The target is a Roadblock/LAMTOR2 domain-containing protein from Bacteria candidate phyla.

Target sequence: MTQGYEQRVKELVDNIPGALCASLTGTDGIGITFYQSGLDLDPTLADAEFATMLSASRRAAENLSLGSISEQTTATEKLTVLIKMVGTDFYLSVVMQQGAGNLGMARLLLRRASEELKNILY

Starting minibinder: SFEARKRLFKAQKAHLEDLLRALREEGDRNVSGINYNISNIERFIRRSKKAAKSDAERDVFEDYEREFQALKKDVEAALKAS

The two are predicted to dock like this:
């Protein structure tokens, strides 16, 4: 049966205004699929770096008893990175142009994709 | 965890199967996506065998490696034929 991982990730980039790339990745930093349309990141490096960012946030939440991380948003000078958990072992990432995107739309579409992928992966 | 590693392999394999199907049925020569996925599975298998806590866990990942190598051979053959 076709799982459509690449199509789902491509749809995030296509439907989120300002999105440049998206991924589905294991929390250990090893990816399933990575799609880029407007940015030329090294996908393997991005997978690992985003997993490290998420791991630090998960540890902080655990150490402070804040509950499980659901999402993380990181704004840099150039870009905004959104990370959304998919179950406990995967995450979705989207990288958007700074100031050009609609964060509300991005978070909504990521939540929907995460719920759908959780049903496929679990 | 062991269960998480099994889930990741199943997802990676399913995606490589989708890439093979698209190549065979649609002529979609997504070489970069294929190479990315193959490299990720190879890294995954190496790490999982090293992290295995028992011979039973290691045997599962050795089985996964055999499944992957068979699939990789099919993908490589399809790329040559396309």
């Amino acid at each position: 049966m076709t799982q459509g991982y690449e199509q789902r990730v491509k749809e995030l980039v296509d439907n989120i205004p300002g999105a440049l790339c998206a991924s589905l990745t294991g929390t250990d930093g090893i990816g399933i699929t990575f799609y880029q349309s407007g940015l030329d990141l090294d996908p393997t490096l991005a997978d690992a770096e985003f997993a490290t960012m998420l791991s630090a946030s998960r540890r902080a939440a655990e150490n402070l008893s804040l509950g499980s991380i659901s999402e993380q948003t990181t704004a840099t000078e150039k870009l905004t990175v959104l990370i959304k958990m998919v179950g406990t072992d995967f995450y979705l990432s989207v990288v958007m142009q700074q100031g050009a995107g609609n964060l509300g739309m991005a978070r909504l579409l990521l939540r929907r994709a995460s719920e759908e992928l959780k049903n496929i992966l679990y | 965890s062991f269960e998480a590693r099994k889930r990741l392999f199943k997802a990676q394999k399913a995606h490589l199967e989708d890439l093979l199907r698209a190549l065979r049925e649609e002529g979609d020569r997504n070489v970069s996506g294929i190479n990315y996925n193959i490299s990720n599975i190879e890294r995954f298998i190496r790490r999982s065998k090293k992290a295995a806590k028992s011979d039973a866990e290691r045997d599962v990942f050795e089985d996964y490696e055999r499944e992957f190598q068979a699939l990789k051979k099919d993908v490589e053959a399809a790329l040559k034929a396309s």

Nothing here was measured at the bench: the structures and the effects on binding are all computed predictions.

## Mutant 1: A11I/R21Y

Both mutations lie in the binder's helix 1, where Ala11 rests against the target's Tyr5 and Ile32, and Arg21 hydrogen-bonds to the target's Thr2. When A11I/R21Y is modeled, the complex is strongly destabilized relative to the starting design, which remains our reference, the best design so far.

Ile11 keeps Tyr5 but trades Ile32 for the target's Leu121, and Tyr21 finds no lasting partner. The binder's Arg7 also loses its salt bridge to the target's Asp89. A branched side chain at 11 may push the helix out of place, though I can't separate that from the change at 21.

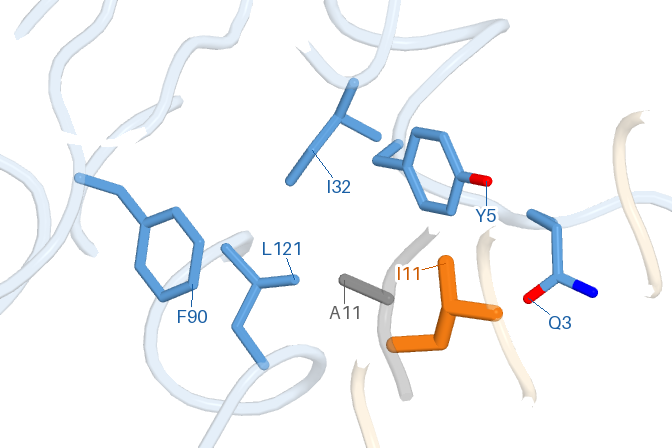
A11I beside the target's Tyr5, Ile32, Phe90 and Leu121, with the old side chain gray, the new one orange and target residues blue. The close-ups each come from a single predicted structure, whose polar contacts are dashed; the text counts only contacts that most of the models share.

## Mutant 2: I41T

Ile41, in helix 2 of the binder, has no steady contact with the target. The I41T change is predicted to help binding, and it becomes the reference.

Thr41 makes no steady contact either, but other binder residues shift: Gln12, Tyr36 and Arg43 pick up the target's Ile32, Gly31 and Ile30, respectively, while Leu8 and Asn40 give up some packing. The effect is presumably indirect, perhaps a small change in how the helices sit.

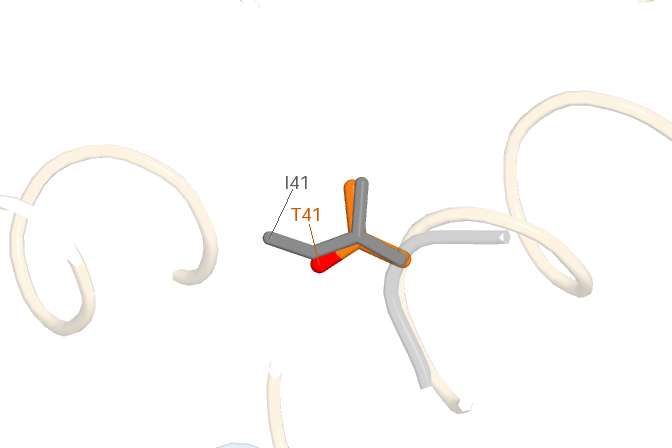
I41T, with no target residue near enough to be drawn.

## Mutant 3: L8V/Q12R

In helix 1, Leu8 packs against the target's Phe90, while Gln12 lies against the target's Ile32 and hydrogen-bonds to its Gly31 backbone. Computed against the reference, L8V/Q12R comes out negative for binding and is dropped.

Val8 still reaches Phe90, and Arg12 bonds to the backbone of both Ile30 and Gly31 on the target. Meanwhile the binder's Ala4 and His15 lose packing. The extra hydrogen bonding may not repay the cost of putting a charge against hydrophobic isoleucines, but either mutation could be responsible.

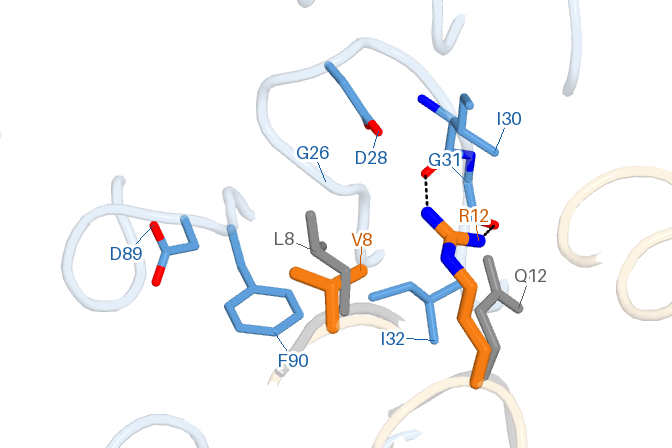
L8V and Q12R near the target's Ile30, Gly31, Ile32 and Phe90.

## Mutant 4: D18E

Asp18, in helix 1, meets the target's N-terminus, touching Thr2 and Gln3 and hydrogen-bonding to the backbone of Gln3 and Gly4. I'd call D18E neutral for predicted binding, so the reference stands.

Glu18 keeps the charge but, being a methylene longer, merely grazes Thr2. Losing those backbone bonds at no evident cost suggests that they are worth little, as is common with a flexible chain end.

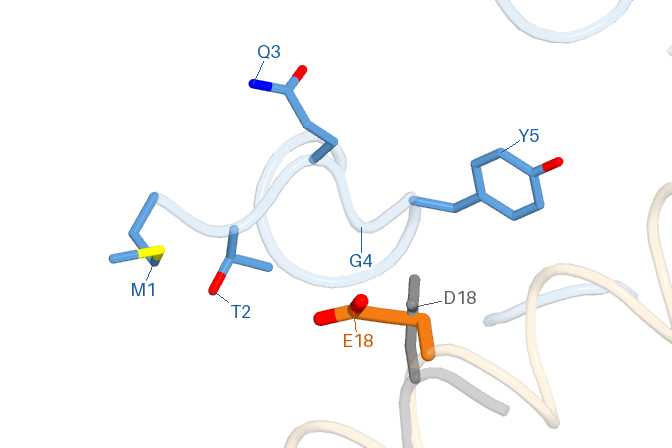
D18E alongside the target's N-terminal residues, Met1 through Tyr5.

## Mutant 5: A4G

Ala4, near the start of helix 1, leans on the target's Asp89. Set against the reference, the A4G variant is indistinguishable in predicted binding and is not kept.

Gly4 hardly reaches Asp89, and farther along the binder, His15 and Arg21 lose hydrogen bonds while His15 gains the target's Glu6. A methyl group against a carboxylate at the rim probably contributes little.

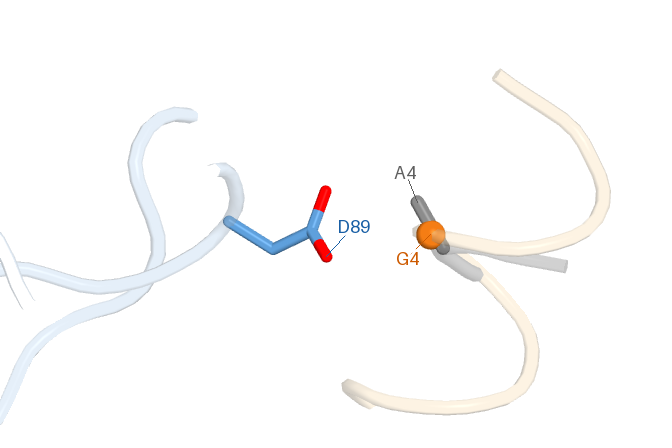
A4G opposite the target's Asp89.

## Mutant 6: L8V/Q12T

We return to the binder's Leu8, on the target's Phe90, and Gln12, on its Gly31 and Ile32. The prediction flags L8V/Q12T as possibly making no difference to affinity, and the reference stays.

Val8 touches the target's Ile30 as well as Phe90, while Thr12 only skims the surface, with no bond to Gly31. That bond looks dispensable. Since mutant 3 also carries valine at 8, its poorer showing points to the arginine at 12, at least in this pairing.

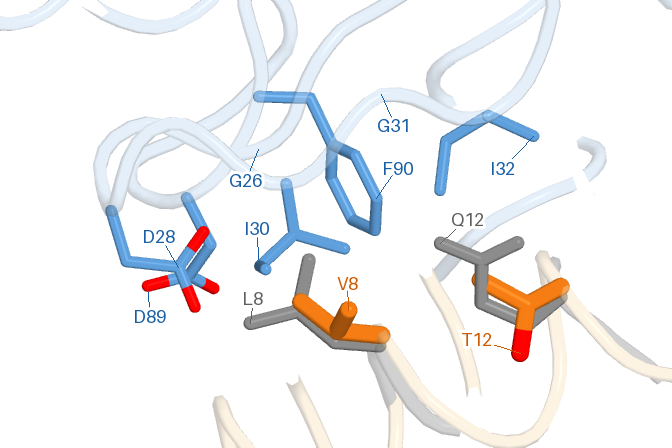
L8V and Q12T near the target's Ile30, Gly31, Ile32 and Phe90.

## Mutant 7: R7F/Y36F

Arg7, in helix 1, forms a salt bridge with the target's Asp89 and packs against its Phe90 and Tyr122. Tyr36, in helix 2, covers the target's Gly31, Thr33, Phe34 and Pro43 and hydrogen-bonds to its Asp47. When R7F/Y36F is modeled, the complex is severely destabilized, and we leave it behind.

The binder can no longer be placed with confidence, so there are no contacts to read. Phenylalanine offers neither arginine's charge nor tyrosine's hydroxyl, so each helix plausibly loses a polar anchor. I can't say which matters more.

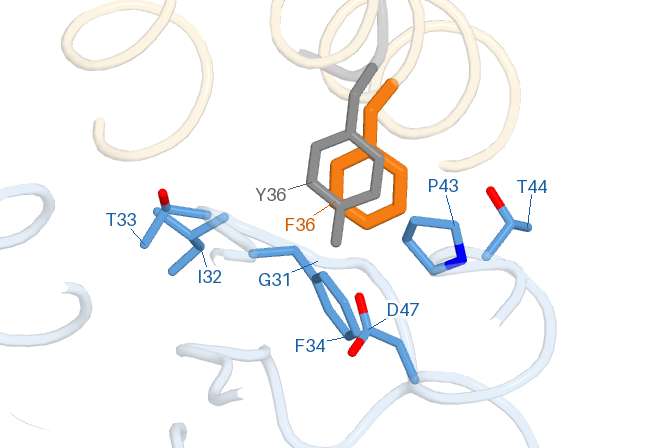
Y36F among the target's Gly31, Thr33, Phe34, Pro43 and Asp47.

## Mutant 8: Y36H

Here the binder's Tyr36 changes alone, with its ring across the target's Gly31, Thr33, Phe34 and Pro43 and its hydroxyl on Asp47. The Y36H change is predicted to hurt binding badly and is discarded.

His36 holds only Phe34 and Pro43. The smaller ring seems unable to span this patch and reach Asp47, so being aromatic and able to hydrogen-bond is apparently not enough.

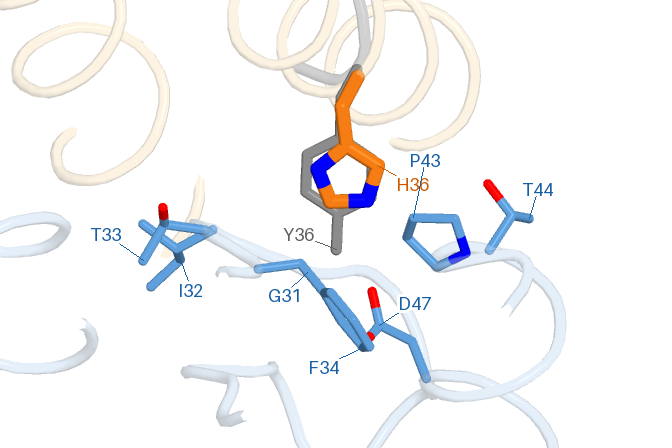
Y36H with the target's Thr33, Phe34, Pro43 and Asp47.

## Mutant 9: R47H

Arg47, in helix 2, lies against the target's Ile30. Computed against the reference, R47H is flat for binding, and arginine stays.

His47 only brushes Ile30, which suggests that this packing is peripheral. The binder's Arg43, Asn40 and Phe44 all touch the same isoleucine, and may cover it well enough.

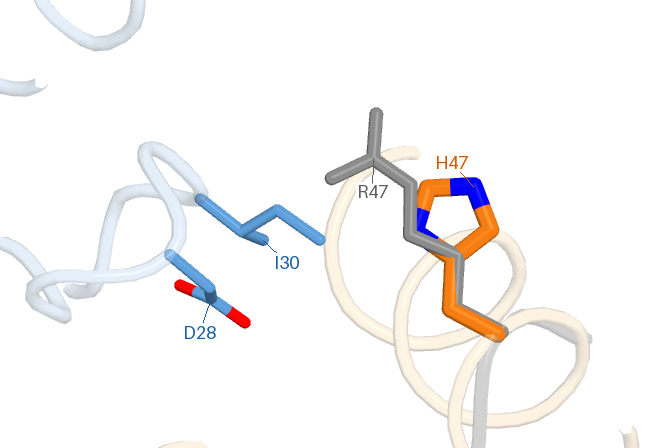
R47H next to the target's Asp28 and Ile30.

## Mutant 10: H15K

His15, in helix 1, packs against the target's Tyr5, Ile32 and Thr33, and hydrogen-bonds to that threonine. I'd call H15K a heavy loser for predicted binding, and the reference is unchanged.

Lys15 keeps the Ile32 and Thr33 interactions and adds a salt bridge to the target's Glu6, losing only Tyr5. The contacts alone don't explain so large a drop. My guess is that partly burying a long, charged side chain costs more than the salt bridge returns.

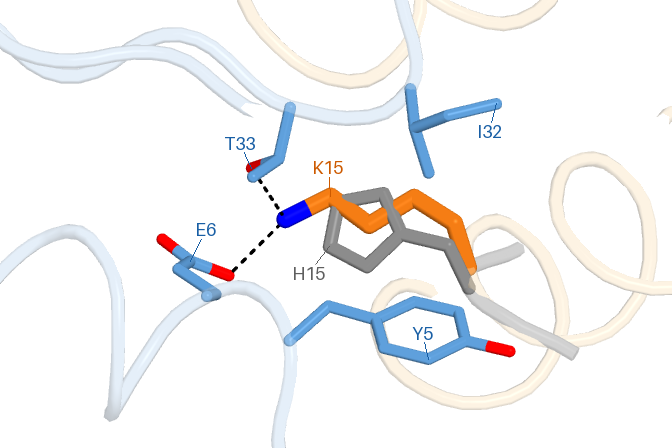
H15K among the target's Tyr5, Glu6, Ile32 and Thr33.

## Mutant 11: D18N/N40V

The binder's Asp18 bonds to the backbone of the target's N-terminus. Asn40, in helix 2, packs against the target's Ile30 and hydrogen-bonds to its Gly31 backbone. Beside the reference, the D18N/N40V variant is far inferior in predicted binding, so neither mutation is kept.

Both new side chains make only glancing contact, and the binder's Ala11, Ala14 and His15 lose packing too. Because D18E gives up the N-terminal bonds harmlessly, I suspect Val40, whose side chain cannot hydrogen-bond, though the pair doesn't prove it.

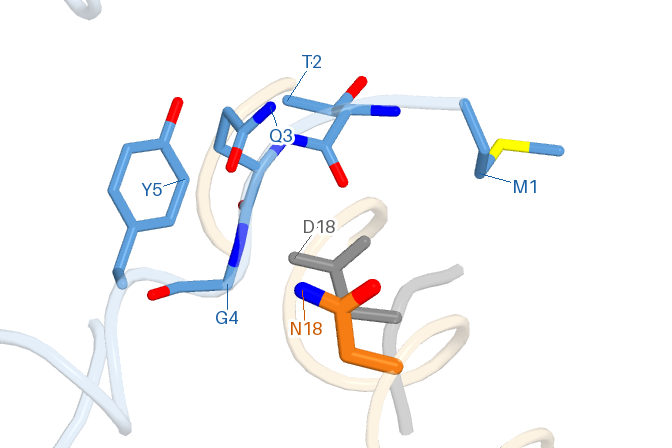
D18N beside the target's Thr2, Gln3, Gly4 and Tyr5.

## Mutant 12: N40Y/R47K

Both sites are in helix 2 and touch the target's Ile30, with Asn40 also bonded to the target's Gly31 backbone. The prediction flags N40Y/R47K for a possible large loss of affinity, and we keep the reference.

Tyr40 touches plenty of the target, packing on Ile30, Gly31, Thr44 and Asp47 and bonding to Asp47 and the Gly29 backbone. Yet the Gly31 bond is gone, the binder's Arg43 leaves Ile30, and Lys47 has no regular partner. With position 47 tolerant of histidine, the bulky ring at 40 is the likelier cause.

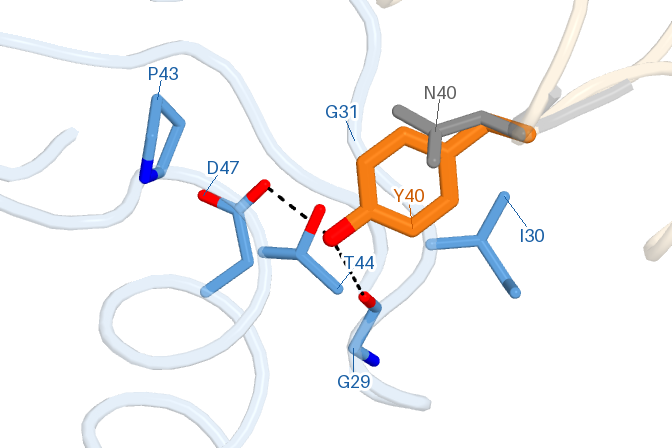
N40Y with the target's Gly29, Ile30, Gly31, Thr44 and Asp47.

## Mutant 13: N40K

Now the binder's Asn40, on the target's Ile30 and Gly31 backbone, changes by itself. When N40K is modeled, the complex is greatly destabilized, so asparagine stays.

Lys40 bonds to the target's Thr44 instead, and the binder's Arg43 and Arg47 both come off Ile30. Valine, tyrosine and lysine all forfeit the Gly31 bond, so I infer that a short amide is what seats helix 2 on this loop.

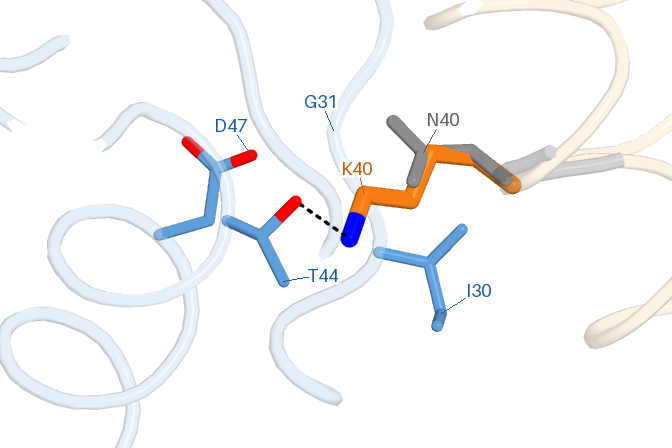
N40K near the target's Ile30, Gly31, Thr44 and Asp47.

## Mutant 14: H15T

Back in helix 1, His15 sits against the target's Tyr5, Ile32 and Thr33, with a hydrogen bond to the last. The H15T change is predicted to help binding, and it joins I41T in the new reference.

Thr15 is only lightly in touch with those residues, but in helix 2, Tyr36 gains packing on the target's Asp47 and Asn40 on its Gly31. Taken with the lysine result, this suggests that a compact, uncharged residue at 15 lets the rest of the binder settle closer.

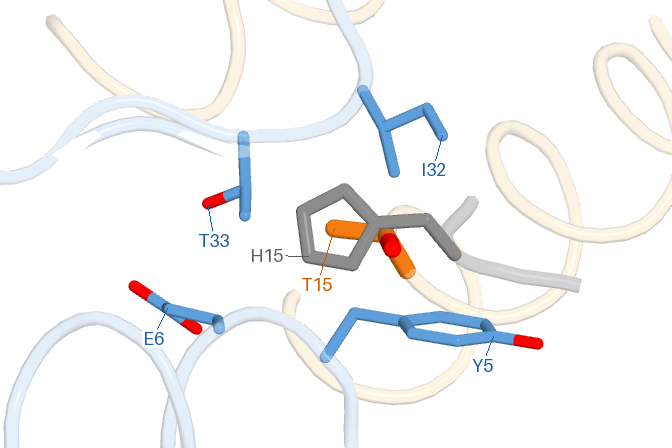
H15T among the target's Tyr5, Ile32 and Thr33.

## Mutant 15: Y36R

The binder's Tyr36 now packs on the target's Gly31, Thr33, Phe34, Pro43 and Asp47, still hydrogen-bonding to the aspartate. Computed against the reference, Y36R is strongly negative for binding and goes no further.

One might expect arginine to pair with Asp47, but Arg36 touches only Pro43, and the binder's Asn40 loses its packing on Gly31. A flexible, charged chain seems a poor substitute for a broad, rigid ring.

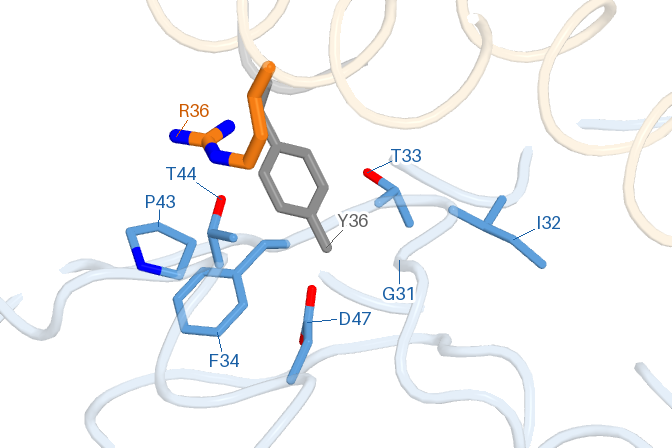
Y36R with the target's Thr33, Phe34, Pro43 and Asp47.

## Mutant 16: Q12L/F44L

Gln12, in helix 1, bonds to the target's Gly31 backbone and touches its Ile32, while Phe44, in helix 2, packs against its Ile30. I'd call Q12L/F44L a winner for predicted binding, and both mutations enter the reference.

Leu44 keeps Ile30, whereas Leu12 makes only faint contact. The binder's Leu8 now reaches both target isoleucines and Thr15 meets the target's Glu6, although the binder's Asn30 loses its bond to that glutamate. Aliphatic side chains may fit better around this hydrophobic patch, but I can't credit either leucine alone.

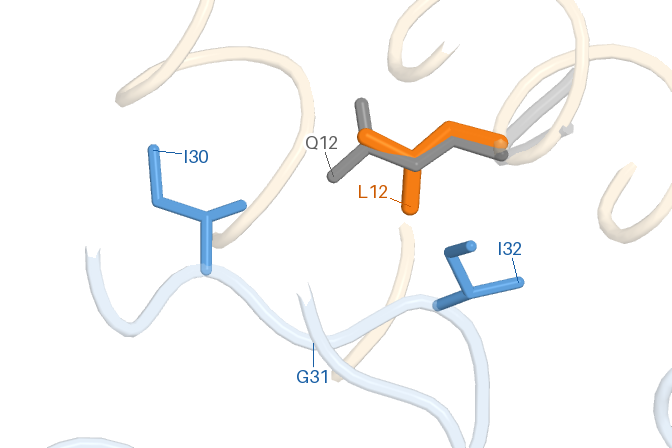
Q12L over the target's Ile30, Gly31 and Ile32.

## Mutant 17: A4Q/A11M

In helix 1, Ala4 touches the target's Asp89, and Ala11 its Tyr5 and Ile32. The A4Q/A11M variant proves far inferior to the reference in predicted binding and is set aside.

Gln4 bonds to the target's Thr27 and Asp89 backbone, and Met11 extends to its Leu24, Phe90 and Leu121. These richer contacts don't explain the result. Both mutants that enlarge Ala11 fare badly, hinting that the helix must lie close here, but each carries a second mutation.

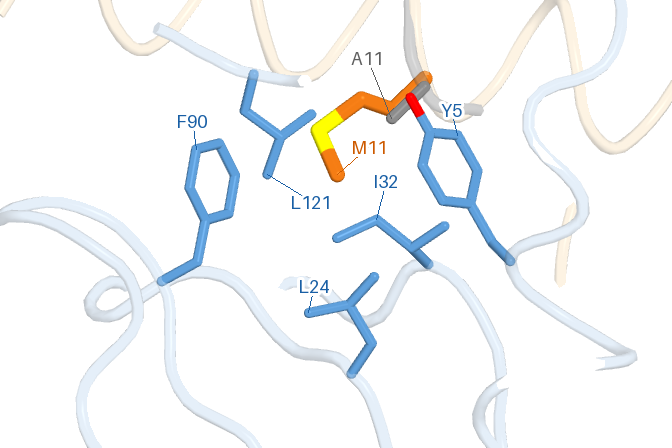
A11M among the target's Tyr5, Leu24, Ile32, Phe90 and Leu121.

## Mutant 18: Y36N

The binder's Tyr36 still stretches from the target's Gly31, Thr33 and Phe34 to its Pro43 and Asp47. The prediction flags Y36N for a possible loss of affinity, so tyrosine is retained.

Asn36 scarcely reaches the target's Pro43 and Thr44. Like histidine and arginine, it gives up much of the packing and the Asp47 bond, which probably accounts for the loss. Why its penalty is milder isn't apparent from the contacts.

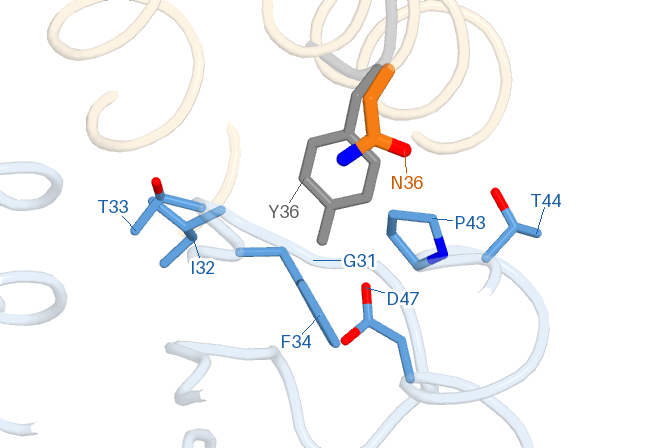
Y36N near the target's Phe34, Pro43, Thr44 and Asp47.

## Mutant 19: R47K

In the current reference, the binder's Arg47 packs on the target's Ile30 and hydrogen-bonds to its Asp28 backbone. When R47K is modeled, the complex is essentially unaffected, and the reference holds.

Lys47 trades those contacts for a salt bridge with Asp28, while the binder's Arg43 loses its bond to the target's Gly29 backbone. As with histidine, this looks like an edge position where the details matter little.

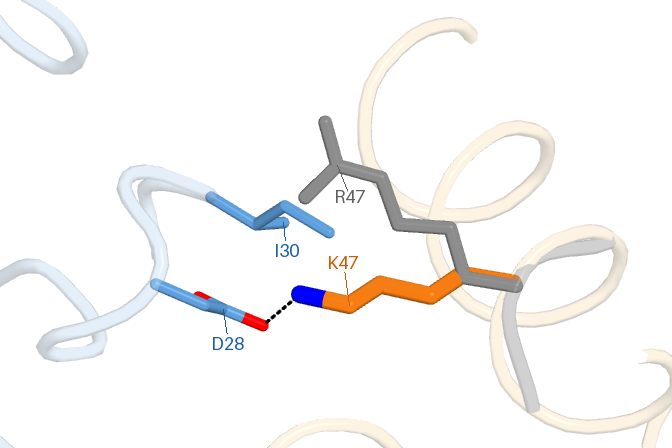
R47K next to the target's Asp28 and Ile30.

## What the target wants

The best design is mutant 16, which carries Q12L/H15T/I41T/F44L. It has a confidently modeled interface and is predicted to bind far better than the starting design.

Final sequence: SFEARKRLFKALKATLEDLLRALREEGDRNVSGINYNISNTERLIRRSKKAAKSDAERDVFEDYEREFQALKKDVEAALKAS

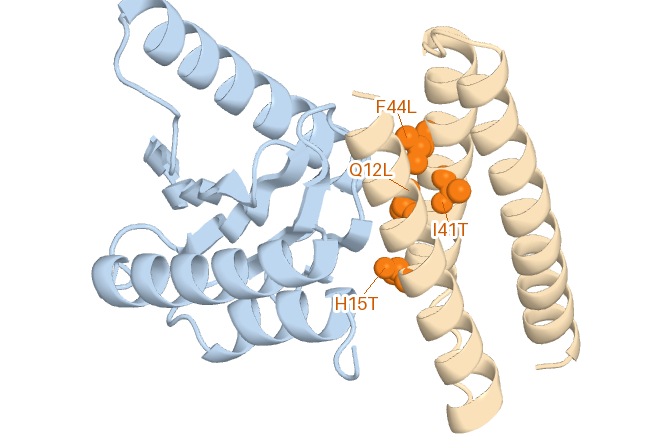
The final complex, with the target pale blue, the binder pale orange and the side chains that differ from the start as orange spheres.

The predictions most clearly favor two residues in the binder's helix 2. Position 36 wants tyrosine, with its ring across the target's Thr33, Phe34 and Pro43 and its hydroxyl on Asp47. Position 40 wants asparagine, bonded to the target's Gly31 backbone. Every mutant that replaces either fares worse.

Around the target's Ile30, Ile32 and Phe90, the predictions favor aliphatic residues, with leucine at binder positions 8, 12 and 44. They also favor compact threonine at 15 and, apparently indirectly, at 41. Arg7, paired with the target's Asp89, and the small Ala11 look worth keeping, though neither is tested alone. Positions 4, 18 and 47 tolerate the single substitutions tried.

The things to avoid are long, charged side chains at 15, 36 and 40, and probably at 12, along with extra bulk at 11. Added contacts are an unreliable guide on this surface, where several mutants that gain them are predicted to bind much worse.